Mutations in a minibinder against a DUF4252 domain-containing protein

The target is a DUF4252 domain-containing protein.

Target sequence: MKRYIIVLCCLVFSLSTMAQKLEQGSLALLNNVGKANFQIEFLSIHGMTENDFSKYEADWETDKPTVVAIFTDYANRKLKGKLLLGNFPKEKYTVKAIVNEINQKGNYDCDIVVLGSNKQVIAKITGVRAKGGVWGTKLNLIKDGAENTGKKFGEILKSELAKSKK

Starting binder sequence: MSPAEIRRALRELDRLIDRFRAAKRALDMWEEAGPDGDGPDGEARLADIQRRIASVQRDVNSLSRRVGSGNAQIQERINRRKRKIAAAQ

Modelled complex:
Amino acid sequence: MKRYIIVLCCLVFSLSTMAQKLEQGSLALLNNVGKANFQIEFLSIHGMTENDFSKYEADWETDKPTVVAIFTDYANRKLKGKLLLGNFPKEKYTVKAIVNEINQKGNYDCDIVVLGSNKQVIAKITGVRAKGGVWGTKLNLIKDGAENTGKKFGEILKSELAKSKK
Amino acid sequence: MSPAEIRRALRELDRLIDRFRAAKRALDMWEEAGPDGDGPDGEARLADIQRRIASVQRDVNSLSRRVGSGNAQIQERINRRKRKIAAAQ
Repeated sequence: MKRYIIVLCCLVFSLSTMAQKLEQGSLALLNNVGKANFQIEFLSIHGMTENDFSKYEADWETDKPTVVAIFTDYANRKLKGKLLLGNFPKEKYTVKAIVNEINQKGNYDCDIVVLGSNKQVIAKITGVRAKGGVWGTKLNLIKDGAENTGKKFGEILKSELAKSKK
Repeated sequence: MSPAEIRRALRELDRLIDRFRAAKRALDMWEEAGPDGDGPDGEARLADIQRRIASVQRDVNSLSRRVGSGNAQIQERINRRKRKIAAAQ
């Protein structure tokens, strides 16, 4: 019993360690810049393109700015001033959230992409996943997921910024 | 409860959830900024946030009373939100 619990904990830790992965580059260039432009792109929501989802859910276009603000605010909370994400189009670097999917419960699967001034990919982190909720409307669950994913997004960025020092 | 009453209660609950989320987010951002971060307007902002949360709490309690035992599923959703609101105060 205890032997299997120890092995299971190790497997869970290994899986958690592999849940997100820095696939390309490093975040070293983002240390000490203070601010970066933030962008988010929704590739799929409930198995639909964003355009198709907006035809299916009439309030999406109205709610989208709030969803983005939730994501950004909670990411910044976790970043603790190491980097500020926002509407800073004149900043040299862009941090982009690519939301690969939001499922029916508002669970997000996203990547983090850092872009340079020529929109070249400087760094990419894949496998950022967070839960939405259990009950609620489609949009309320998407907002629950935006909060939880924003937190994880900021935590991962902070961790990777710390690793890239020295 | 009638189907119309159920739909109205769910729409009202949805709006209350959004109001609370907005107030809670404002509170979380106020806490992150701290007293020095908000400058002289920080106490006024906190008071406004607390008023907004208290208002949502009152409206959730009102909805809870109006639903009563008439729909257990709706009441469970309301109770979940009451717990979240209480934790924020």

All structures and changes in binding described here are computational predictions, and none has been checked by experiment.

Round 1. The starting binder is the first template. On its helix 1, Arg21 contacts target Asn140, Lys143 and Asp144, while Arg25 lies against target Ile70 and Tyr74 and pairs with Asp73. On helix 3, Arg80 rests on target Trp135. What impact does R21M/R25A/R80Q have on binding strength?

Result: Predicted binding strength falls sharply, and no reliable bound structure emerges. Losing the salt bridges to both target aspartates is a plausible cause, though the mutations cannot be judged separately.

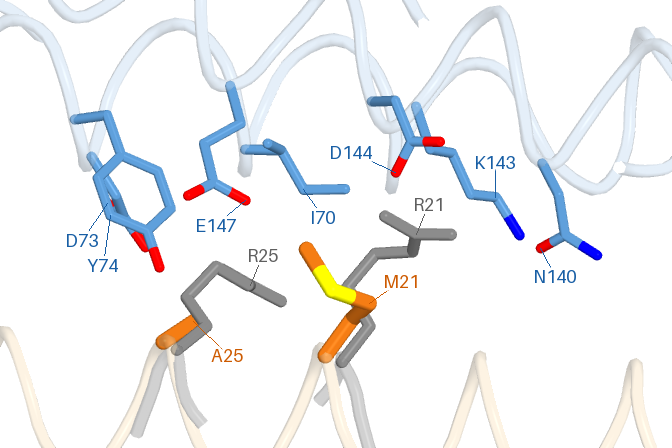
R21M/R25A overlaid on the template's pose near target Asp73 and Asp144, with old side chains gray, new ones orange and target residues blue. The close-ups each come from a single predicted structure, whose polar contacts are dashed; the description keeps to bonds found in a majority of the models.

Round 2. In binder helix 1, Lys24 grazes target Tyr74, Arg25 pairs with target Asp73, and Met29 sits against target Asp73, Tyr74 and Arg77. How would you characterise the impact of K24M/R25W/M29K on the bound state?

Result: The modelled bound state is strongly destabilised, leaving the new contacts uncertain. Tryptophan cannot keep the salt bridge, and the new lysine may be repelled by target Arg77.

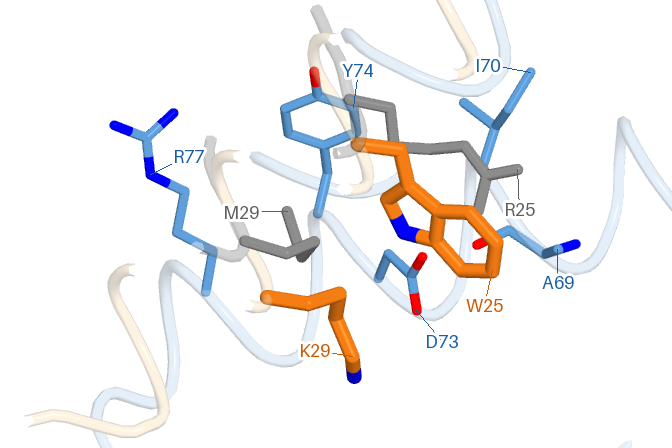
R25W/M29K overlaid on the template's pose beside target Asp73, Tyr74 and Arg77.

Round 3. Binder Arg25 and Met29 both meet target Asp73 and Tyr74. A turn further along, binder Glu32 touches target Arg77 and forms a salt bridge with target Lys80. What consequence does R25V/M29R/E32Y have for binding?

Result: Binding is predicted to become much weaker, and the binder cannot be placed with confidence. Removing salt-bridging side chains while adding an arginine near the target's basic residues probably spoils the charge match.

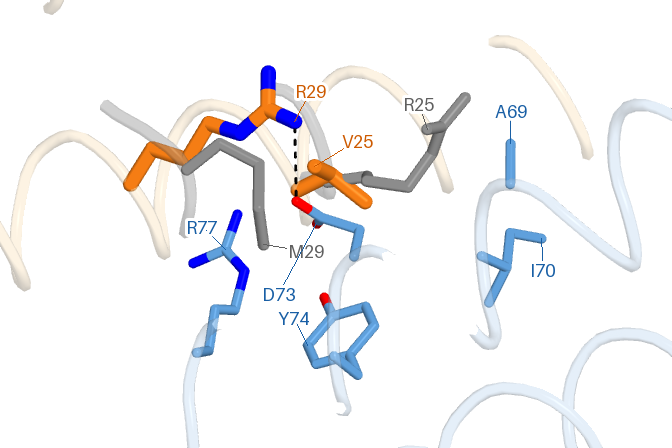
R25V/M29R with target Ile70, Asp73, Tyr74 and Arg77.

Round 4. Binder Asp28 hydrogen-bonds to target Tyr74 and leans on target Arg77. On helix 3, Arg80 contacts target Trp135, and Arg81 only brushes target Trp135 and Asp144. Does the D28R/R80W/R81N variant outperform the template?

Result: No, it is predicted to underperform by a wide margin. There is no dependable structure to inspect, but reversing the charge of binder residue 28 next to target Arg77 could cause repulsion.

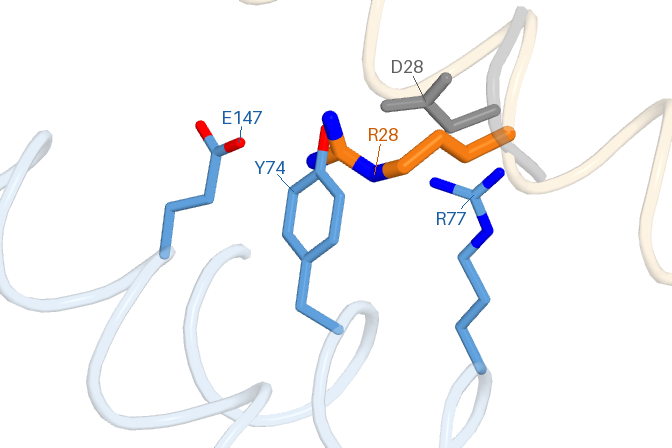
D28R overlaid on the template's pose near target Tyr74, Arg77 and Glu147.

Round 5. Binder Met29 and Glu32 both lie against target Arg77, with Glu32 also reaching target Lys80, while binder Arg81 makes only glancing contact. Is binding tighter or looser after M29Q/E32A/R81K?

Result: Much looser, according to the prediction, with no clear binding arrangement. Since R81K preserves charge, lost packing and charge pairing on helix 1 seem the likelier causes.

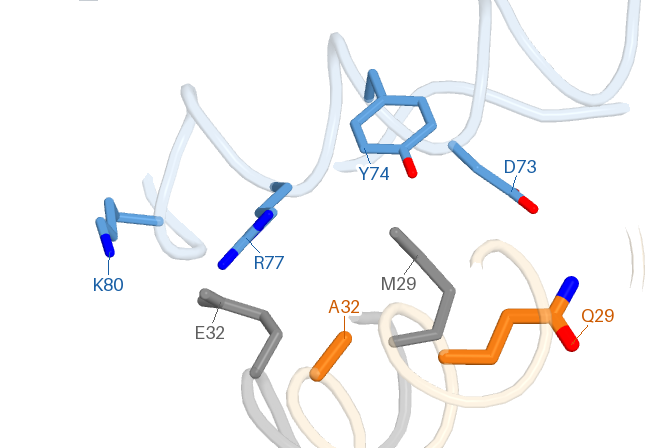
M29Q/E32A overlaid on the template's pose beside target Asp73, Tyr74, Arg77 and Lys80.

Round 6. Ile17, on binder helix 1, just reaches target Asn140, and the binder's own Arg77 and Arg80 rest on target Trp135. How does I17V/R77W/R80Q affect binding strength?

Result: Computed binding strength is about the same, so the template stays. Binder Trp77 spreads over target Trp135, Gly136 and Thr137, while Val17 and Gln80 keep their predecessors' contacts. The binder shifts, and its Arg21 gains a salt bridge to target Glu147 but stops hydrogen-bonding to target Asn140. Gains and losses may cancel.

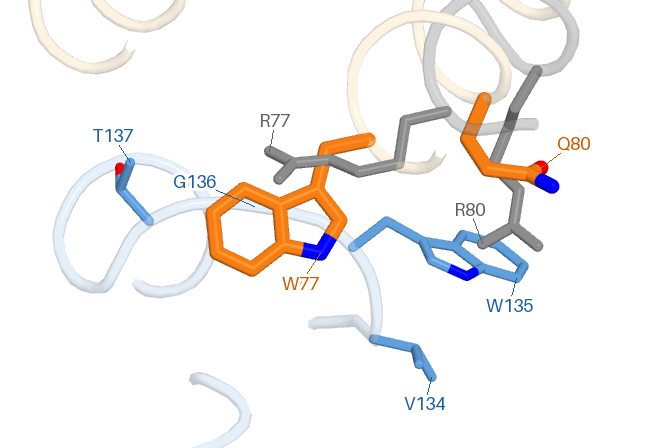
R77W/R80Q with target Trp135, Gly136 and Thr137.

Round 7. Binder Arg25 both covers target Ile70 and Tyr74 and pairs with target Asp73. What does R25F alone do to the bound state?

Result: The bound state is predicted to be destabilised, and its geometry is uncertain. In this template, an aromatic ring apparently fails to make up for the lost salt bridge.

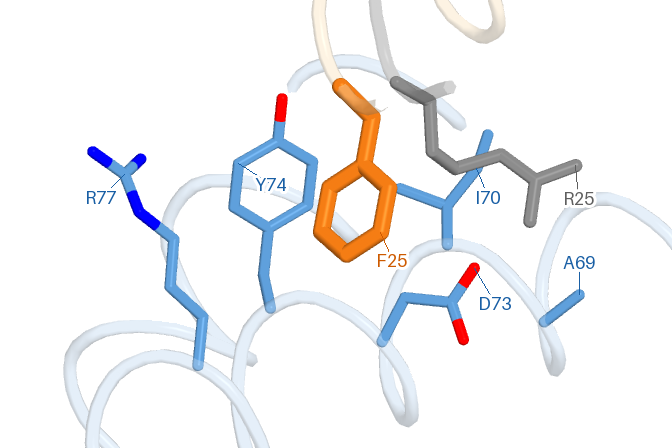
R25F with target Ile70, Asp73 and Tyr74.

Round 8. Leu10, on binder helix 1, has no lasting contact with the target. Binder Arg25 still pairs with target Asp73, and binder Arg80 meets target Trp135. What consequence does L10E/R25F/R80Q have for binding?

Result: Predicted binding becomes far stronger, and this variant becomes the template. Binder Glu10 settles against target Thr137, Phe25 lies on target Asp73, Tyr74 and Arg77, and Gln80 only skims target Trp135. The binder shifts, giving up hydrogen bonds to target Asn140 and Tyr74 from its Arg21 and Asp28, while its Arg11 gains salt bridges to target Asp59 and Asp63. R25F was unfavorable alone, so the ring may suit only this shifted arrangement. No single mutation can take the credit.

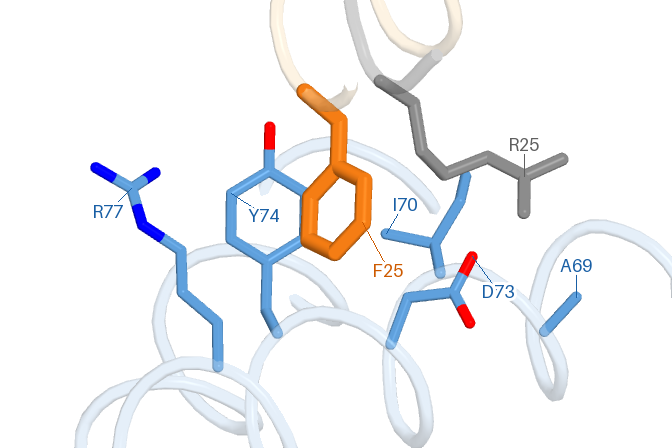
R25F with target Asp73, Tyr74 and Arg77.

Round 9. In the new template, binder Arg77 lies against Trp135 and Gly136 in a target loop. Does the R77W variant outperform the template?

Result: Yes, it is predicted to bind better, and R77W is carried forward. Binder Trp77 keeps those contacts and adds target Thr137, suggesting that its broad ring covers the loop more fully. Elsewhere, binder Arg7 gains salt bridges to target Glu57 and Asp59, although binder Asp14 comes close to the like-charged target Asp63. The same mutation brought no net gain in round 6, so its value seems to depend on context.

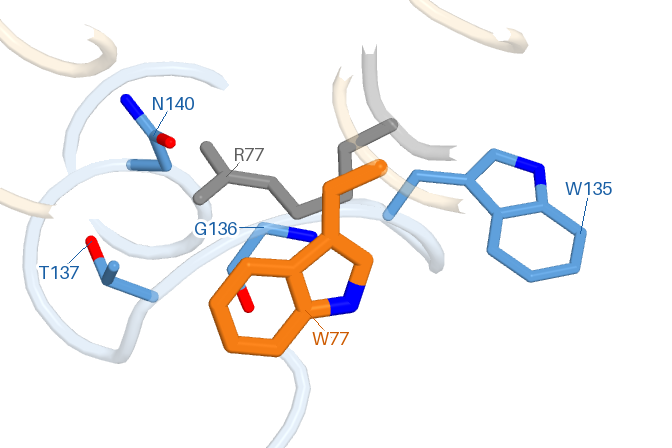
R77W with target Trp135, Gly136, Thr137 and Asn140.

Round 10. Binder Ala9 on helix 1 and Ile74 on helix 3 make no consistent target contact. Binder Glu32 rests on target Arg77 and pairs with both it and Lys80. Is binding tighter or looser after A9F/E32D/I74L?

Result: Modelled binding is looser. Binder Asp32 keeps the salt bridges but loses the packing, probably because it is shorter. Phe9 and Leu74 stay off the interface, yet binder Arg7 loses its salt bridges, so indirect effects may contribute despite added contacts on helix 3.

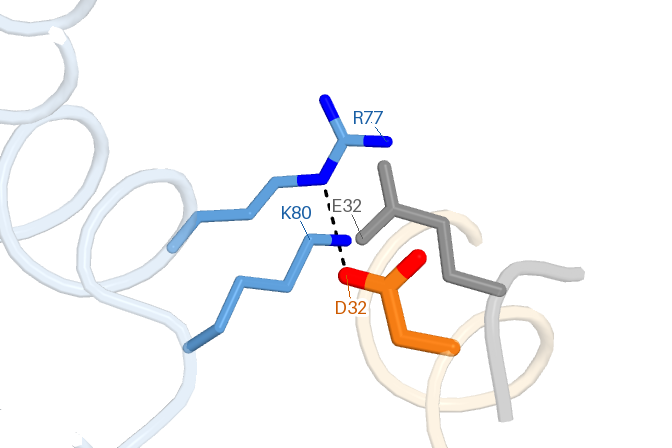
E32D with target Arg77 and Lys80.

Round 11. Glu76, on binder helix 3, makes slight contact with target Trp135. What is the impact of E76V on binding strength?

Result: Predicted binding strength is essentially unaffected, and the template is kept. Binder Val76 sits more fully against target Trp135, but this extra nonpolar contact appears to add little.

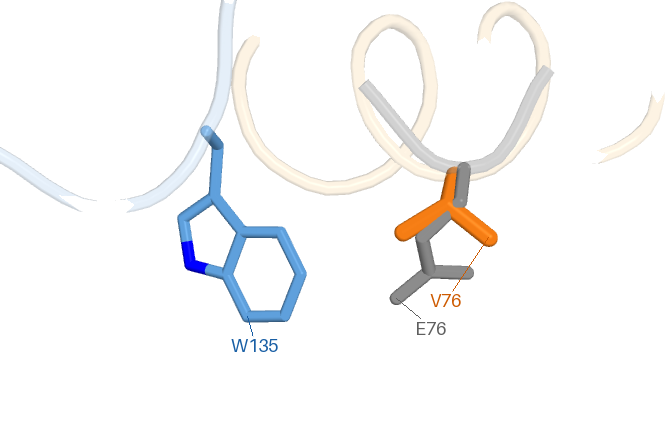
E76V beside target Trp135.

Round 12. Binder Arg7 pairs with target Glu57 and Asp59, Met29 touches target Arg77, and Trp77 covers the target loop from Trp135 to Thr137. How would you characterise the effect of R7N/M29Q/W77Q on the bound state?

Result: The computed bound state is greatly destabilised. Binder Asn7 and Gln29 make no persistent contact, Gln77 no longer reaches target Thr137, and Glu32 loses its packing against target Arg77. The neutral amides seem to replace neither the charge nor the nonpolar surface, though each one's share is unknown.

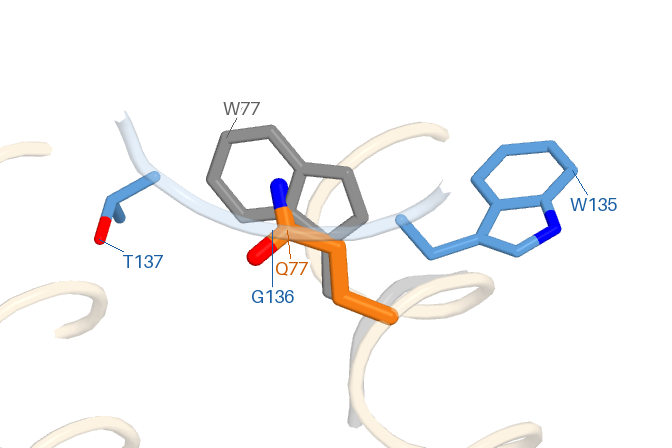
W77Q with target Trp135, Gly136 and Thr137.

Round 13. Binder Arg81 now hydrogen-bonds to the backbone of target Trp135 and forms a salt bridge with target Asp144. What consequence does R81N have for binding?

Result: Practically none is predicted, and the mutation is not kept. Binder Asn81 merely grazes target Trp135, but binder Ile17 and Arg21 gain contacts with target Asn140, which may compensate.

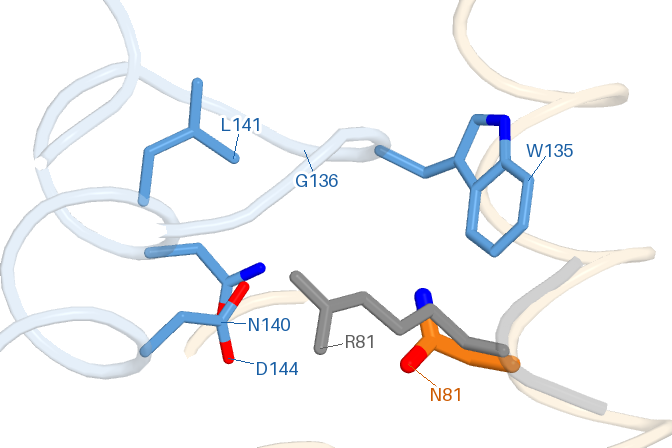
R81N with target Trp135, Asn140 and Asp144.

Round 14. Arg11, on binder helix 1, lies along target Asp59 and forms salt bridges with both it and Asp63. Does the R11Q variant outperform the template?

Result: No, it is expected to bind far less well. Binder Gln11 hardly reaches target Asp59, Arg7 loses its salt bridges, and Asp14 loses its hydrogen bond to target Thr137. New contacts with target Lys143 and Asn140 do not make up the difference. Arginine's charge probably anchors this end of the helix to the acidic patch.

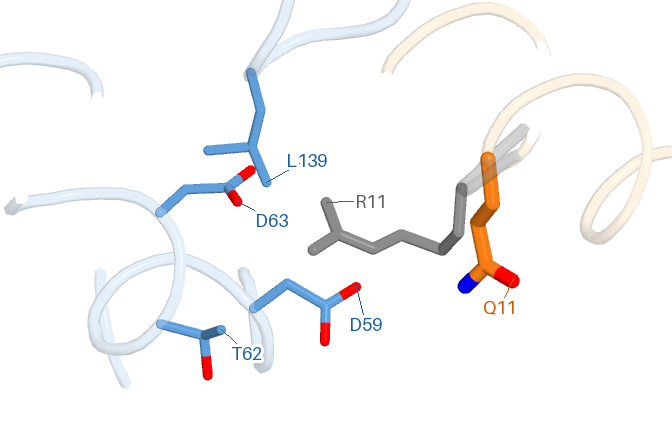
R11Q with target Asp59, Thr62, Asp63 and Leu139.

Round 15. Asp18, midway along binder helix 1, sits against target Lys143 in a salt bridge. Is binding tighter or looser after D18Q?

Result: Predicted binding is far looser. Binder Gln18 meets target Thr66 and Ile70 instead, and binder Ile17 settles on target Asn140. This packing appears to be a poor substitute for the charge pair.

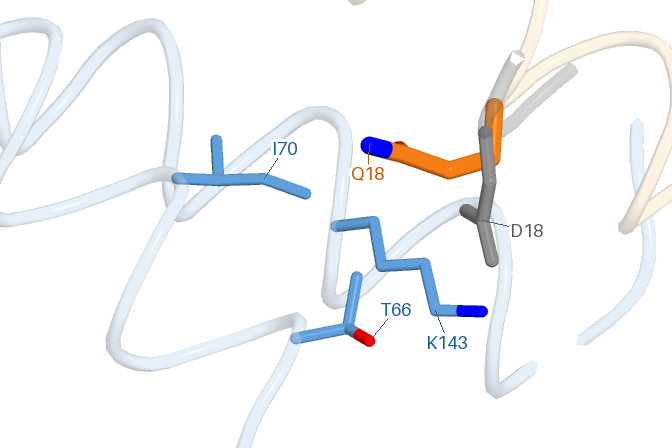
D18Q with target Thr66, Ile70 and Lys143.

The best design overall is the round 9 template, carrying L10E/R25F/R77W/R80Q. It is predicted to bind far better than the starting binder, and its interface is modelled with confidence.

Final binder sequence: MSPAEIRRAERELDRLIDRFRAAKFALDMWEEAGPDGDGPDGEARLADIQRRIASVQRDVNSLSRRVGSGNAQIQEWINQRKRKIAAAQ

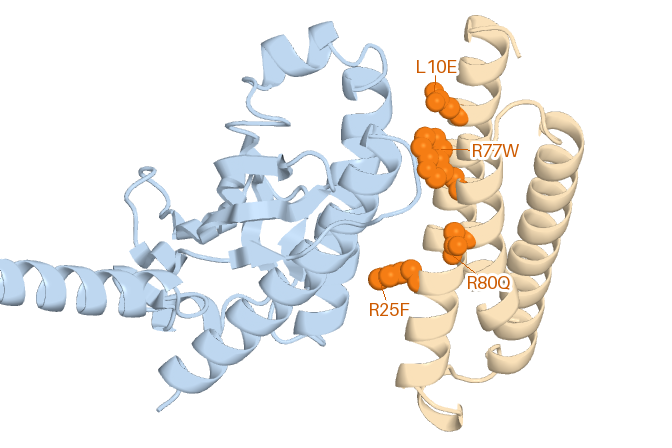
The whole final complex, with the target pale blue, the binder pale orange and the side chains changed by L10E/R25F/R77W/R80Q as orange spheres.

The predictions favor a binder whose helix 1 complements the target's charges. The clearest requirements are binder Arg11, facing target Asp59 and Asp63, and binder Asp18, facing target Lys143. Support is less direct for binder Arg7 near target Glu57 and Asp59, Arg21 near target Asp144 and Glu147, and Asp28, Met29 and Glu32 around target Arg77, because these were changed only in combination.

The predictions also favor aromatic rings in the right context: tryptophan at binder position 77 over the target's Trp135 loop, and phenylalanine at position 25 beside target Tyr74 when accompanied by binder Glu10 and Gln80. Binder positions 76 and 81 tolerate the single mutations tried. The models argue against neutralising binder positions 11 or 18, introducing Phe25 alone and, more tentatively, replacing Met29 with a polar residue or placing positive charges near target Arg77.